Side-chain edits at a nanobody interface with a phage gp6-like connector protein

A helical leucine, contacted by several nanobody side chains at once, marks the binding site on the target, a phage gp6-like head-tail connector protein from bacteria. The site also includes a short strand that offers backbone hydrogen bonds. All structures here are models, and the binding effects estimated from them have not been tested experimentally.

Target sequence: MAITYEENRATFASVIYEDEVVSFRDFLQGCAGDEVIFNFSECEDVHLAVLQLIMAYKKNYAVSYEFGDSKKLFQQVLEGFDTSENHCN

Starting nanobody: ELQLVESGGGLVQAGGSLTVSCAASGDPVIYLLMGWSRQAPGKERELVAEIDMYGKTNYADTVKGRFTISRDNAKNTLYLQMNSLKPEDTAMYYCAAVTYRRGHISFHWGQGTQVTVSG

Co-folded model of the target and the binder:
Amino acid sequence: MAITYEENRATFASVIYEDEVVSFRDFLQGCAGDEVIFNFSECEDVHLAVLQLIMAYKKNYAVSYEFGDSKKLFQQVLEGFDTSENHCN
Amino acid sequence: ELQLVESGGGLVQAGGSLTVSCAASGDPVIYLLMGWSRQAPGKERELVAEIDMYGKTNYADTVKGRFTISRDNAKNTLYLQMNSLKPEDTAMYYCAAVTYRRGHISFHWGQGTQVTVSG
């Protein structure tokens, strides 16, 4: 499993394909109301729908990210994603 | 598969200038963001400069006014012009890109190029 779930924490490893999206949505539904931590330290590639679910959760609830030193640029993309829902154009 | 290859590093005296380059090659992708990070021995990697797909740039406070990031879209090459170099700028400089292709967002790093600034 490329996403590992703990209480209010999801860890993304390697490549995250579309077949992980339903389980991730269900995880977030179960966390609703709580802060969720998203760890991308080992993530190389992620399906856009996962990021869209994170952005939807962030509209109502607190989120935090763990990137590790090498992926701080990814945080900037997530911030840009908040201002443009159609960034894939 | 996308590859990022840095070049142009070397030894330079304090006060000098150096340009490092990052050549991107591989499958066509949309470049959402490109940037430079650096890591000195025993220190955490820090973001130095970034440029987005619209050409907007951002710099770390420690390099503002001395470093310039730019991109040649025709050559898929990212540049970092470093002026007024200080010994504190000594580090391995890494090119990075965040890309989009076929519904996926991917993060890429090069292997780095060493910049050494001697007093």
């Amino acid at each position: 499993m490329a996403i590992t779930y703990e209480e209010n924490r999801a860890t993304f490893a390697s490549v995250i394909y579309e077949d992980e999206v339903v389980s991730f949505r269900d995880f977030l539904q179960g966390c609703a109301g709580d802060e969720v931590i998203f760890n991308f330290s080992e993530c190389e590639d992620v399906h856009l729908a996962v990021l869209q679910l994170i952005m939807a959760y962030k509209k109502n609830y607190a989120v935090s990210y763990e990137f590790g030193d090498s992926k701080k640029l990814f945080q900037q993309v997530l911030e840009g994603f908040d201002t443009s829902e159609n960034h894939c154009n | 598969e996308l590859q990022l290859v840095e070049s142009g590093g070397g030894l330079v005296q304090a006060g000098g200038s150096l340009t490092v380059s990052c050549a991107a090659s591989g499958d066509p992708v949309i470049y959402l963001l490109m940037g430079w990070s650096r890591q000195a021995p025993g220190k955490e990697r820090e973001l130095v400069a970034e440029i987005d797909m619209y050409g907007k740039t951002n710099y770390a406070d420690t390099v503002k006014g001395r470093f310039t990031i730019s991109r040649d879209n025709a050559k898929n090459t990212l540049y970092l012009q470093m002026n007024s170099l200080k010994p504190e700028d000594t580090a391995m400089y890494y090119c990075a890109a965040v890309t989009y292709r076929r519904g996926h967002i991917s993060f890429h790093w090069g292997q780095g190029t060493q910049v050494t600034v001697s007093g």

Numbering is sequential along each chain and follows no antibody scheme. The binder's CDR3 loop, from G103 to F107, pairs with the backbone of target L48, V46 and E44. The helical leucine, target L73, lies against binder L33, L47, V98 and F107. Each round applies one edit to the baseline, the best nanobody so far.

Round 1. V98L, in CDR3, is predicted to impair binding severely and is dropped. Valine rests against target L73 and V77, whereas leucine trades L73 for F74, and binder E50 stops packing against target Q76. Both side chains are hydrophobic, which suggests that the helix is selective for size and shape here.

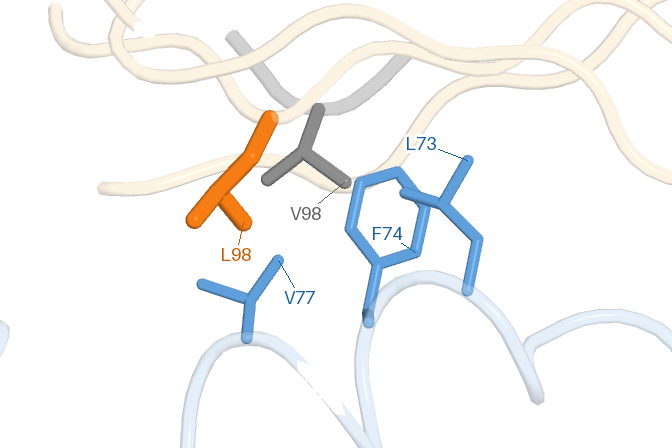
V98L beside target L73, F74 and V77, with the old side chain gray, the new one orange and target residues blue. Throughout, dashed lines are the polar contacts of just the one model drawn; the text goes by what most predictions agree on, which may be fewer bonds.

Round 2. V98H also brings a large predicted loss of binding, so valine stays. The variant cannot be placed reliably on the target, leaving its contacts unknown. A larger, polar ring is probably ill suited to the nonpolar space that valine fills against target L73 and V77.

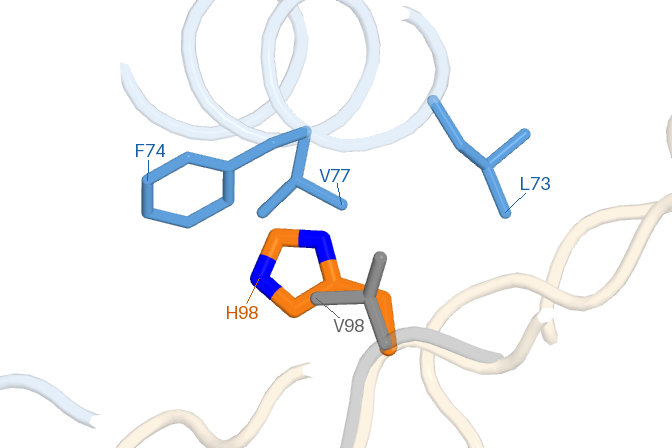
V98H laid onto the baseline pose, with target L73, F74 and V77.

Round 3. G35N, in CDR1, is expected to impair binding and is not kept. Glycine and asparagine both only graze target L73. Nearby, binder W109 gains contact with L73, but binder L33 loses target V77 and binder F107 loses target K71. The added side chain may disturb neighboring packing while contributing little itself.

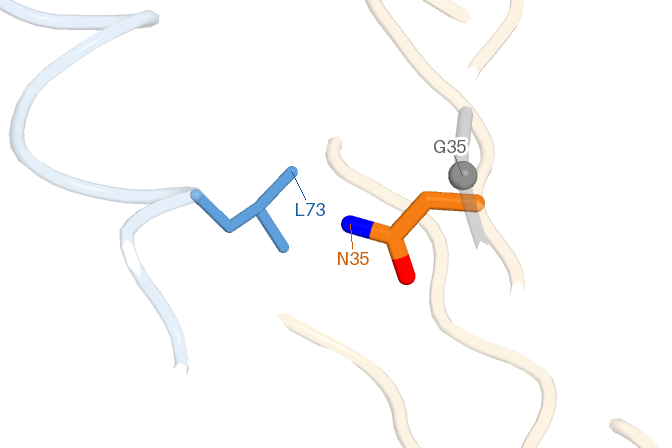
G35N near target L73.

Round 4. With F107Y in CDR3, predicted binding is essentially unchanged, and the baseline keeps phenylalanine. Tyrosine preserves the backbone bond to target E44 and the packing against K71 and F74. It gives up packing against S70 and L73 but hydrogen-bonds to the S70 backbone. Binder E50 exchanges packing for a hydrogen bond with target Q76, and binder I105 moves from target L51 to L78. These gains and losses appear to cancel.

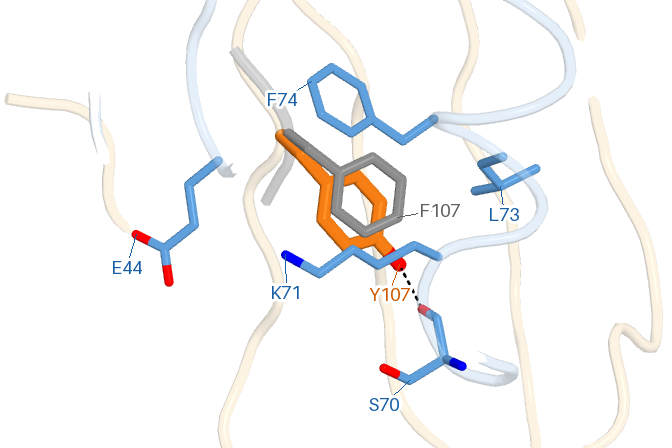
F107Y with target E44, S70, K71, L73 and F74.

Round 5. The CDR1 edit L33K is predicted to improve binding and enters the baseline. Leucine lies against target L73, Q76 and V77; lysine keeps the L73 contact and hydrogen-bonds to Q76. Binder L32 and I105 pick up target V77 and F74, respectively, while binder E50 loses its Q76 packing. Lysine plausibly suits this mixed surface by offering a hydrocarbon stem to the leucine and an amino group to the glutamine.

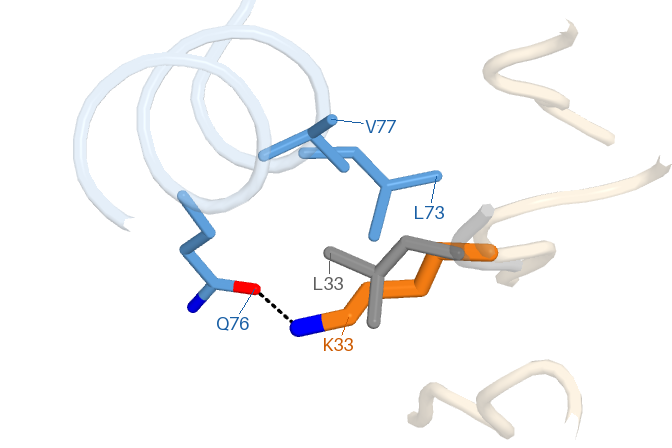
L33K beside target L73, Q76 and V77.

Round 6. Modeled binding is sharply impaired by G103L in CDR3, which is discarded. Glycine forms a backbone hydrogen bond with target L48, and the leucine variant has no dependable bound arrangement. The pairing may need a backbone conformation or a close approach that glycine allows and leucine does not.

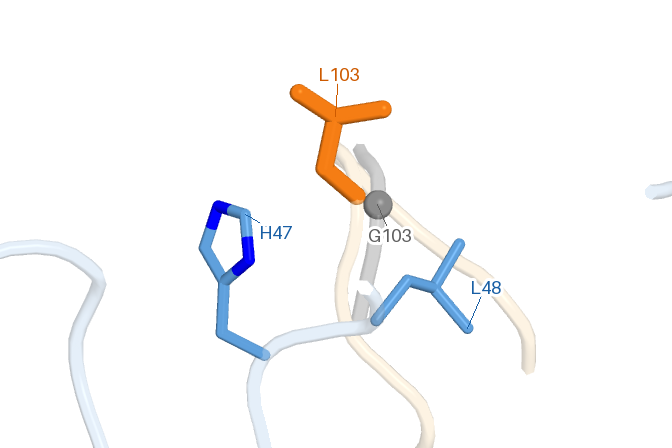
G103L with target H47 and L48.

Round 7. G35L is predicted to impair binding greatly, and glycine remains. The baseline residue sits at the margin of contact with target L73, while leucine leaves the binder's placement uncertain. Together with the asparagine result, this suggests little room for a side chain, polar or not.

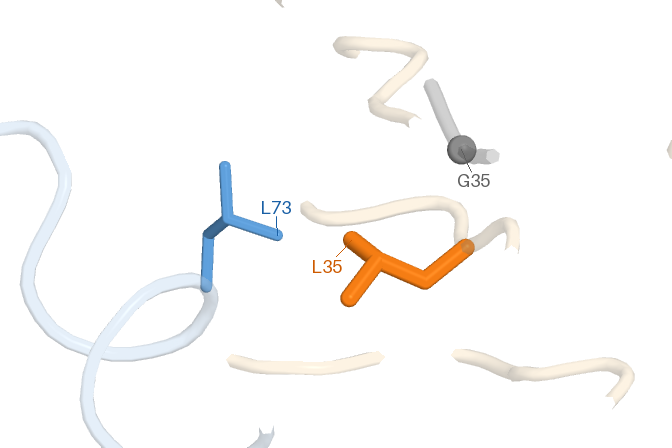
G35L near target L73.

Round 8. F107Y, now made on the baseline carrying K33, is predicted to impair binding severely and is rejected. Phenylalanine bonds through its backbone to target E44 and lies against K71 and F74. With tyrosine, the binder shifts, the residue holds no consistent target contact, and binder W109 loses target S70. A hydroxyl that is tolerated in round 4 thus seems to depend on the rest of the interface.

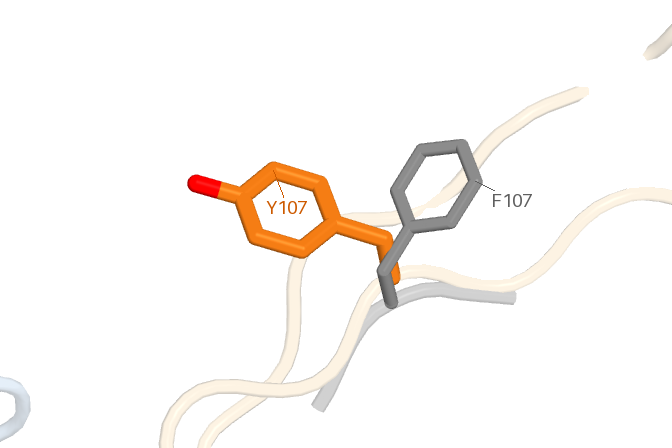
F107Y, with the baseline binder laid onto the new pose.

Round 9. A large predicted impairment follows S106T in CDR3, so serine is retained. Serine sits against target D45 and hydrogen-bonds to it, whereas the threonine variant yields no trustworthy complex. Threonine still has a hydroxyl, so its extra methyl group may crowd this closely paired segment.

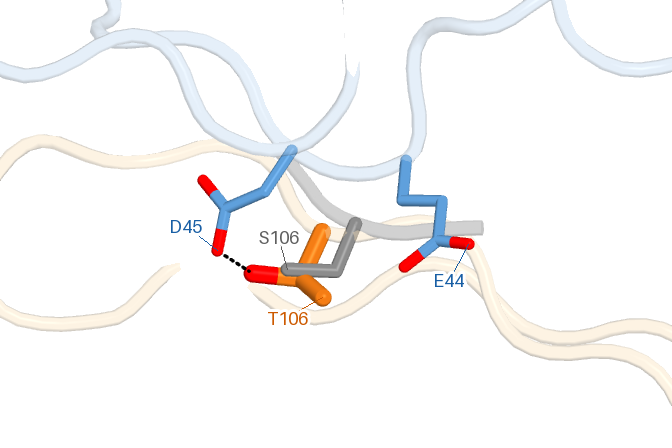
S106T beside target E44 and D45.

Round 10. Y100F, in CDR3, improves predicted binding and is carried forward. Tyrosine only brushes target L48, but phenylalanine settles against it, and binder K33 gains contact with target V77. Removing the hydroxyl probably lets the ring fit more closely against the nonpolar leucine.

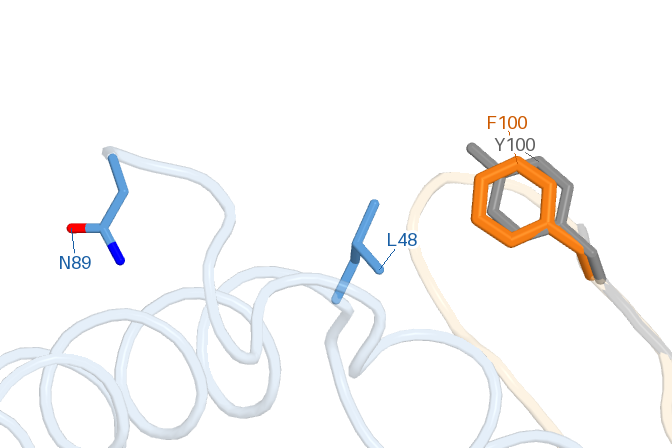
Y100F with target L48 and N89.

Round 11. V29A, in CDR1, is expected to improve binding and joins the baseline. Neither valine nor alanine touches the target consistently, and the only contact change is that binder L32 leaves target V77. The contacts do not explain this gain.

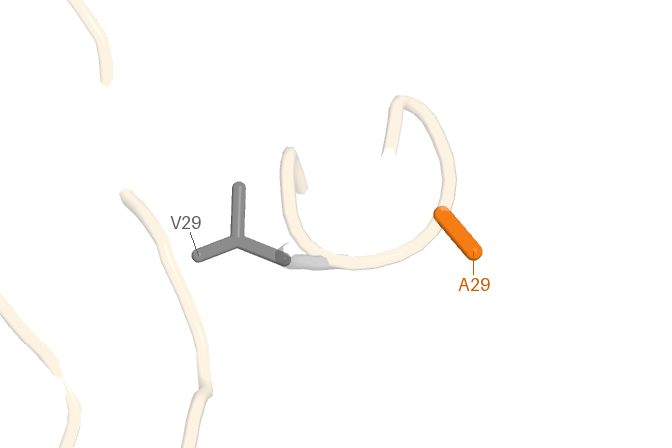
V29A, with the preceding binder laid onto the new pose.

Round 12. The reversion K33L is predicted to impair binding sharply, and lysine stays. Both residues lie against target L73 and V77, but only lysine hydrogen-bonds to Q76. Because the packing partners are unchanged, the comparison points to lysine's charged tip as the useful feature.

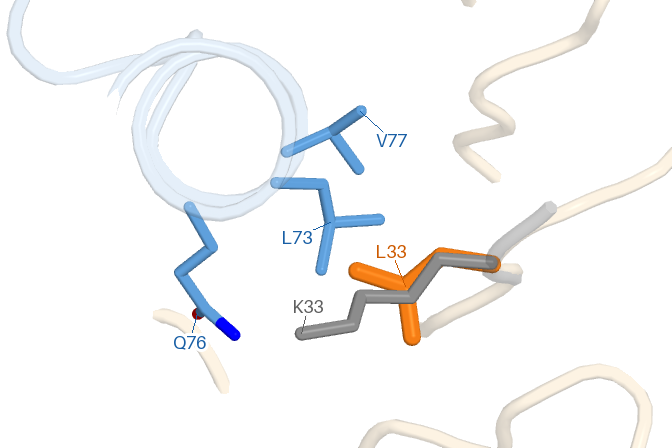
K33L beside target L73, Q76 and V77.

Round 13. Computed binding falls steeply with H104Y in CDR3, which is set aside. Histidine nestles among target Y17, D45, V46 and H47 and hydrogen-bonds to D45. Tyrosine keeps the other partners but loses D45 entirely. An aromatic ring alone appears insufficient, and the smaller imidazole probably places its donor where the aspartate can accept it.

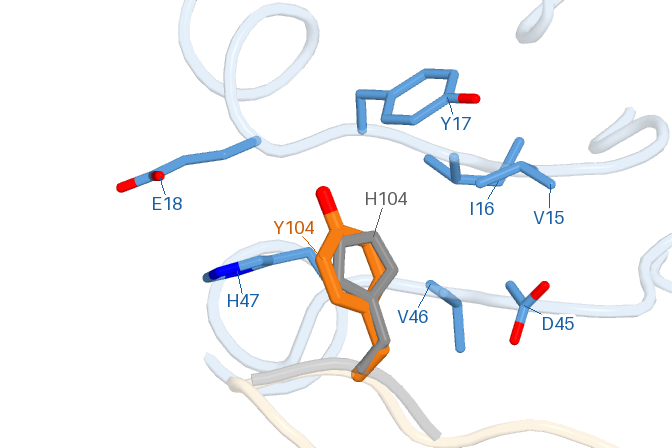
H104Y with target residues including Y17, D45, V46 and H47.

Round 14. E50R, in CDR2, is predicted to impair binding and is not adopted. In this baseline, glutamate hydrogen-bonds to target Q76. Arginine does so too and adds packing against L73 and Q76, so the contacts alone do not account for the loss. One possibility is that a bulky cation is unfavorable near binder K33, which engages the same glutamine.

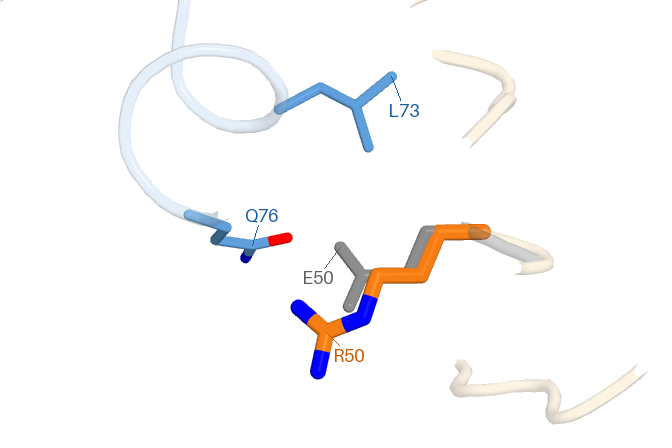
E50R beside target L73 and Q76.

Round 15. A97V, at the base of CDR3, leaves modeled binding about level, and alanine is kept. Each residue makes only glancing contact with target L73. The extra bulk seems to be accommodated without adding useful packing.

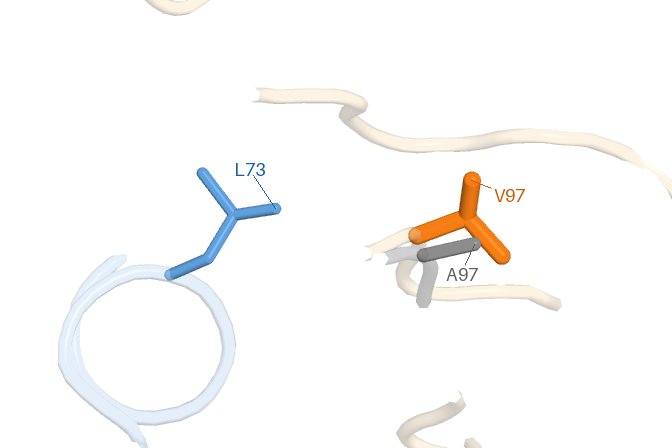
A97V near target L73.

Round 16. For E50L, the prediction is a large impairment of binding, and glutamate stays. Leucine replaces the hydrogen bond to target Q76 with packing against L73 and Q76. Binder I105 also loses target L78, and binder F107 loses target K71. Arginine keeps a hydrogen bond and fares less badly, which suggests that a polar partner for Q76 matters more here than added packing.

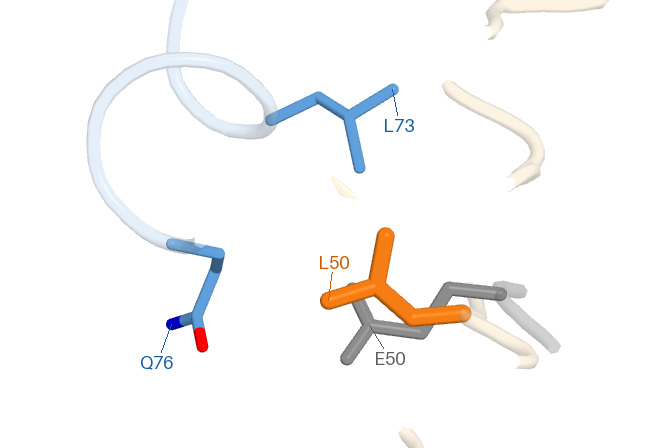
E50L beside target L73 and Q76.

The best design overall is the round 11 baseline, which carries V29A, L33K and Y100F. It is predicted to bind far better than the starting nanobody, and its interface is modeled with confidence.

Final nanobody: ELQLVESGGGLVQAGGSLTVSCAASGDPAIYLKMGWSRQAPGKERELVAEIDMYGKTNYADTVKGRFTISRDNAKNTLYLQMNSLKPEDTAMYYCAAVTFRRGHISFHWGQGTQVTVSG

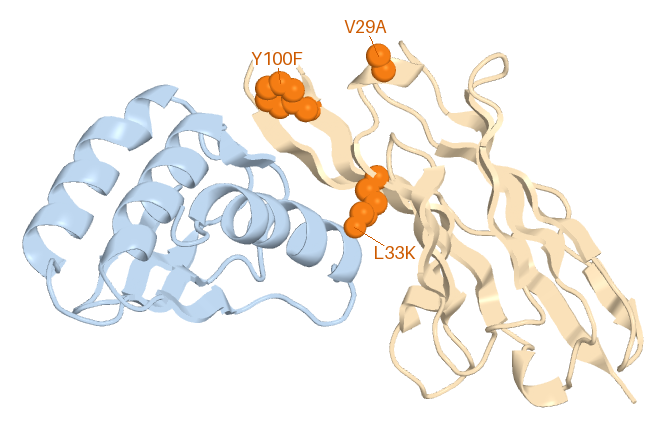
The final complex, with the target pale blue, the binder pale orange and the V29A, L33K and Y100F side chains as orange spheres.

Along the target strand, the predictions favor a CDR3 that preserves backbone pairing through binder G103, I105 and F107. They prefer glycine at 103, and histidine at 104 and serine at 106 as hydrogen-bond partners for target D45. Phenylalanine is preferred at 100, against target L48, and is the safer ring at 107, against target K71 and F74. Binder I105, which is never edited, covers the hydrophobic target residues L51, L78 and F81.

Along the target helix, the predictions favor a compact valine at binder position 98, against target L73, F74 and V77, with lysine at 33 and glutamate at 50 both hydrogen-bonding to target Q76. Alanine is favored over valine at binder position 29, for no evident interface reason. The binder edits to avoid are those that add a side chain at 35 or 103, enlarge 98 or 106, or give up a hydrogen bond to target D45 or Q76 for packing alone.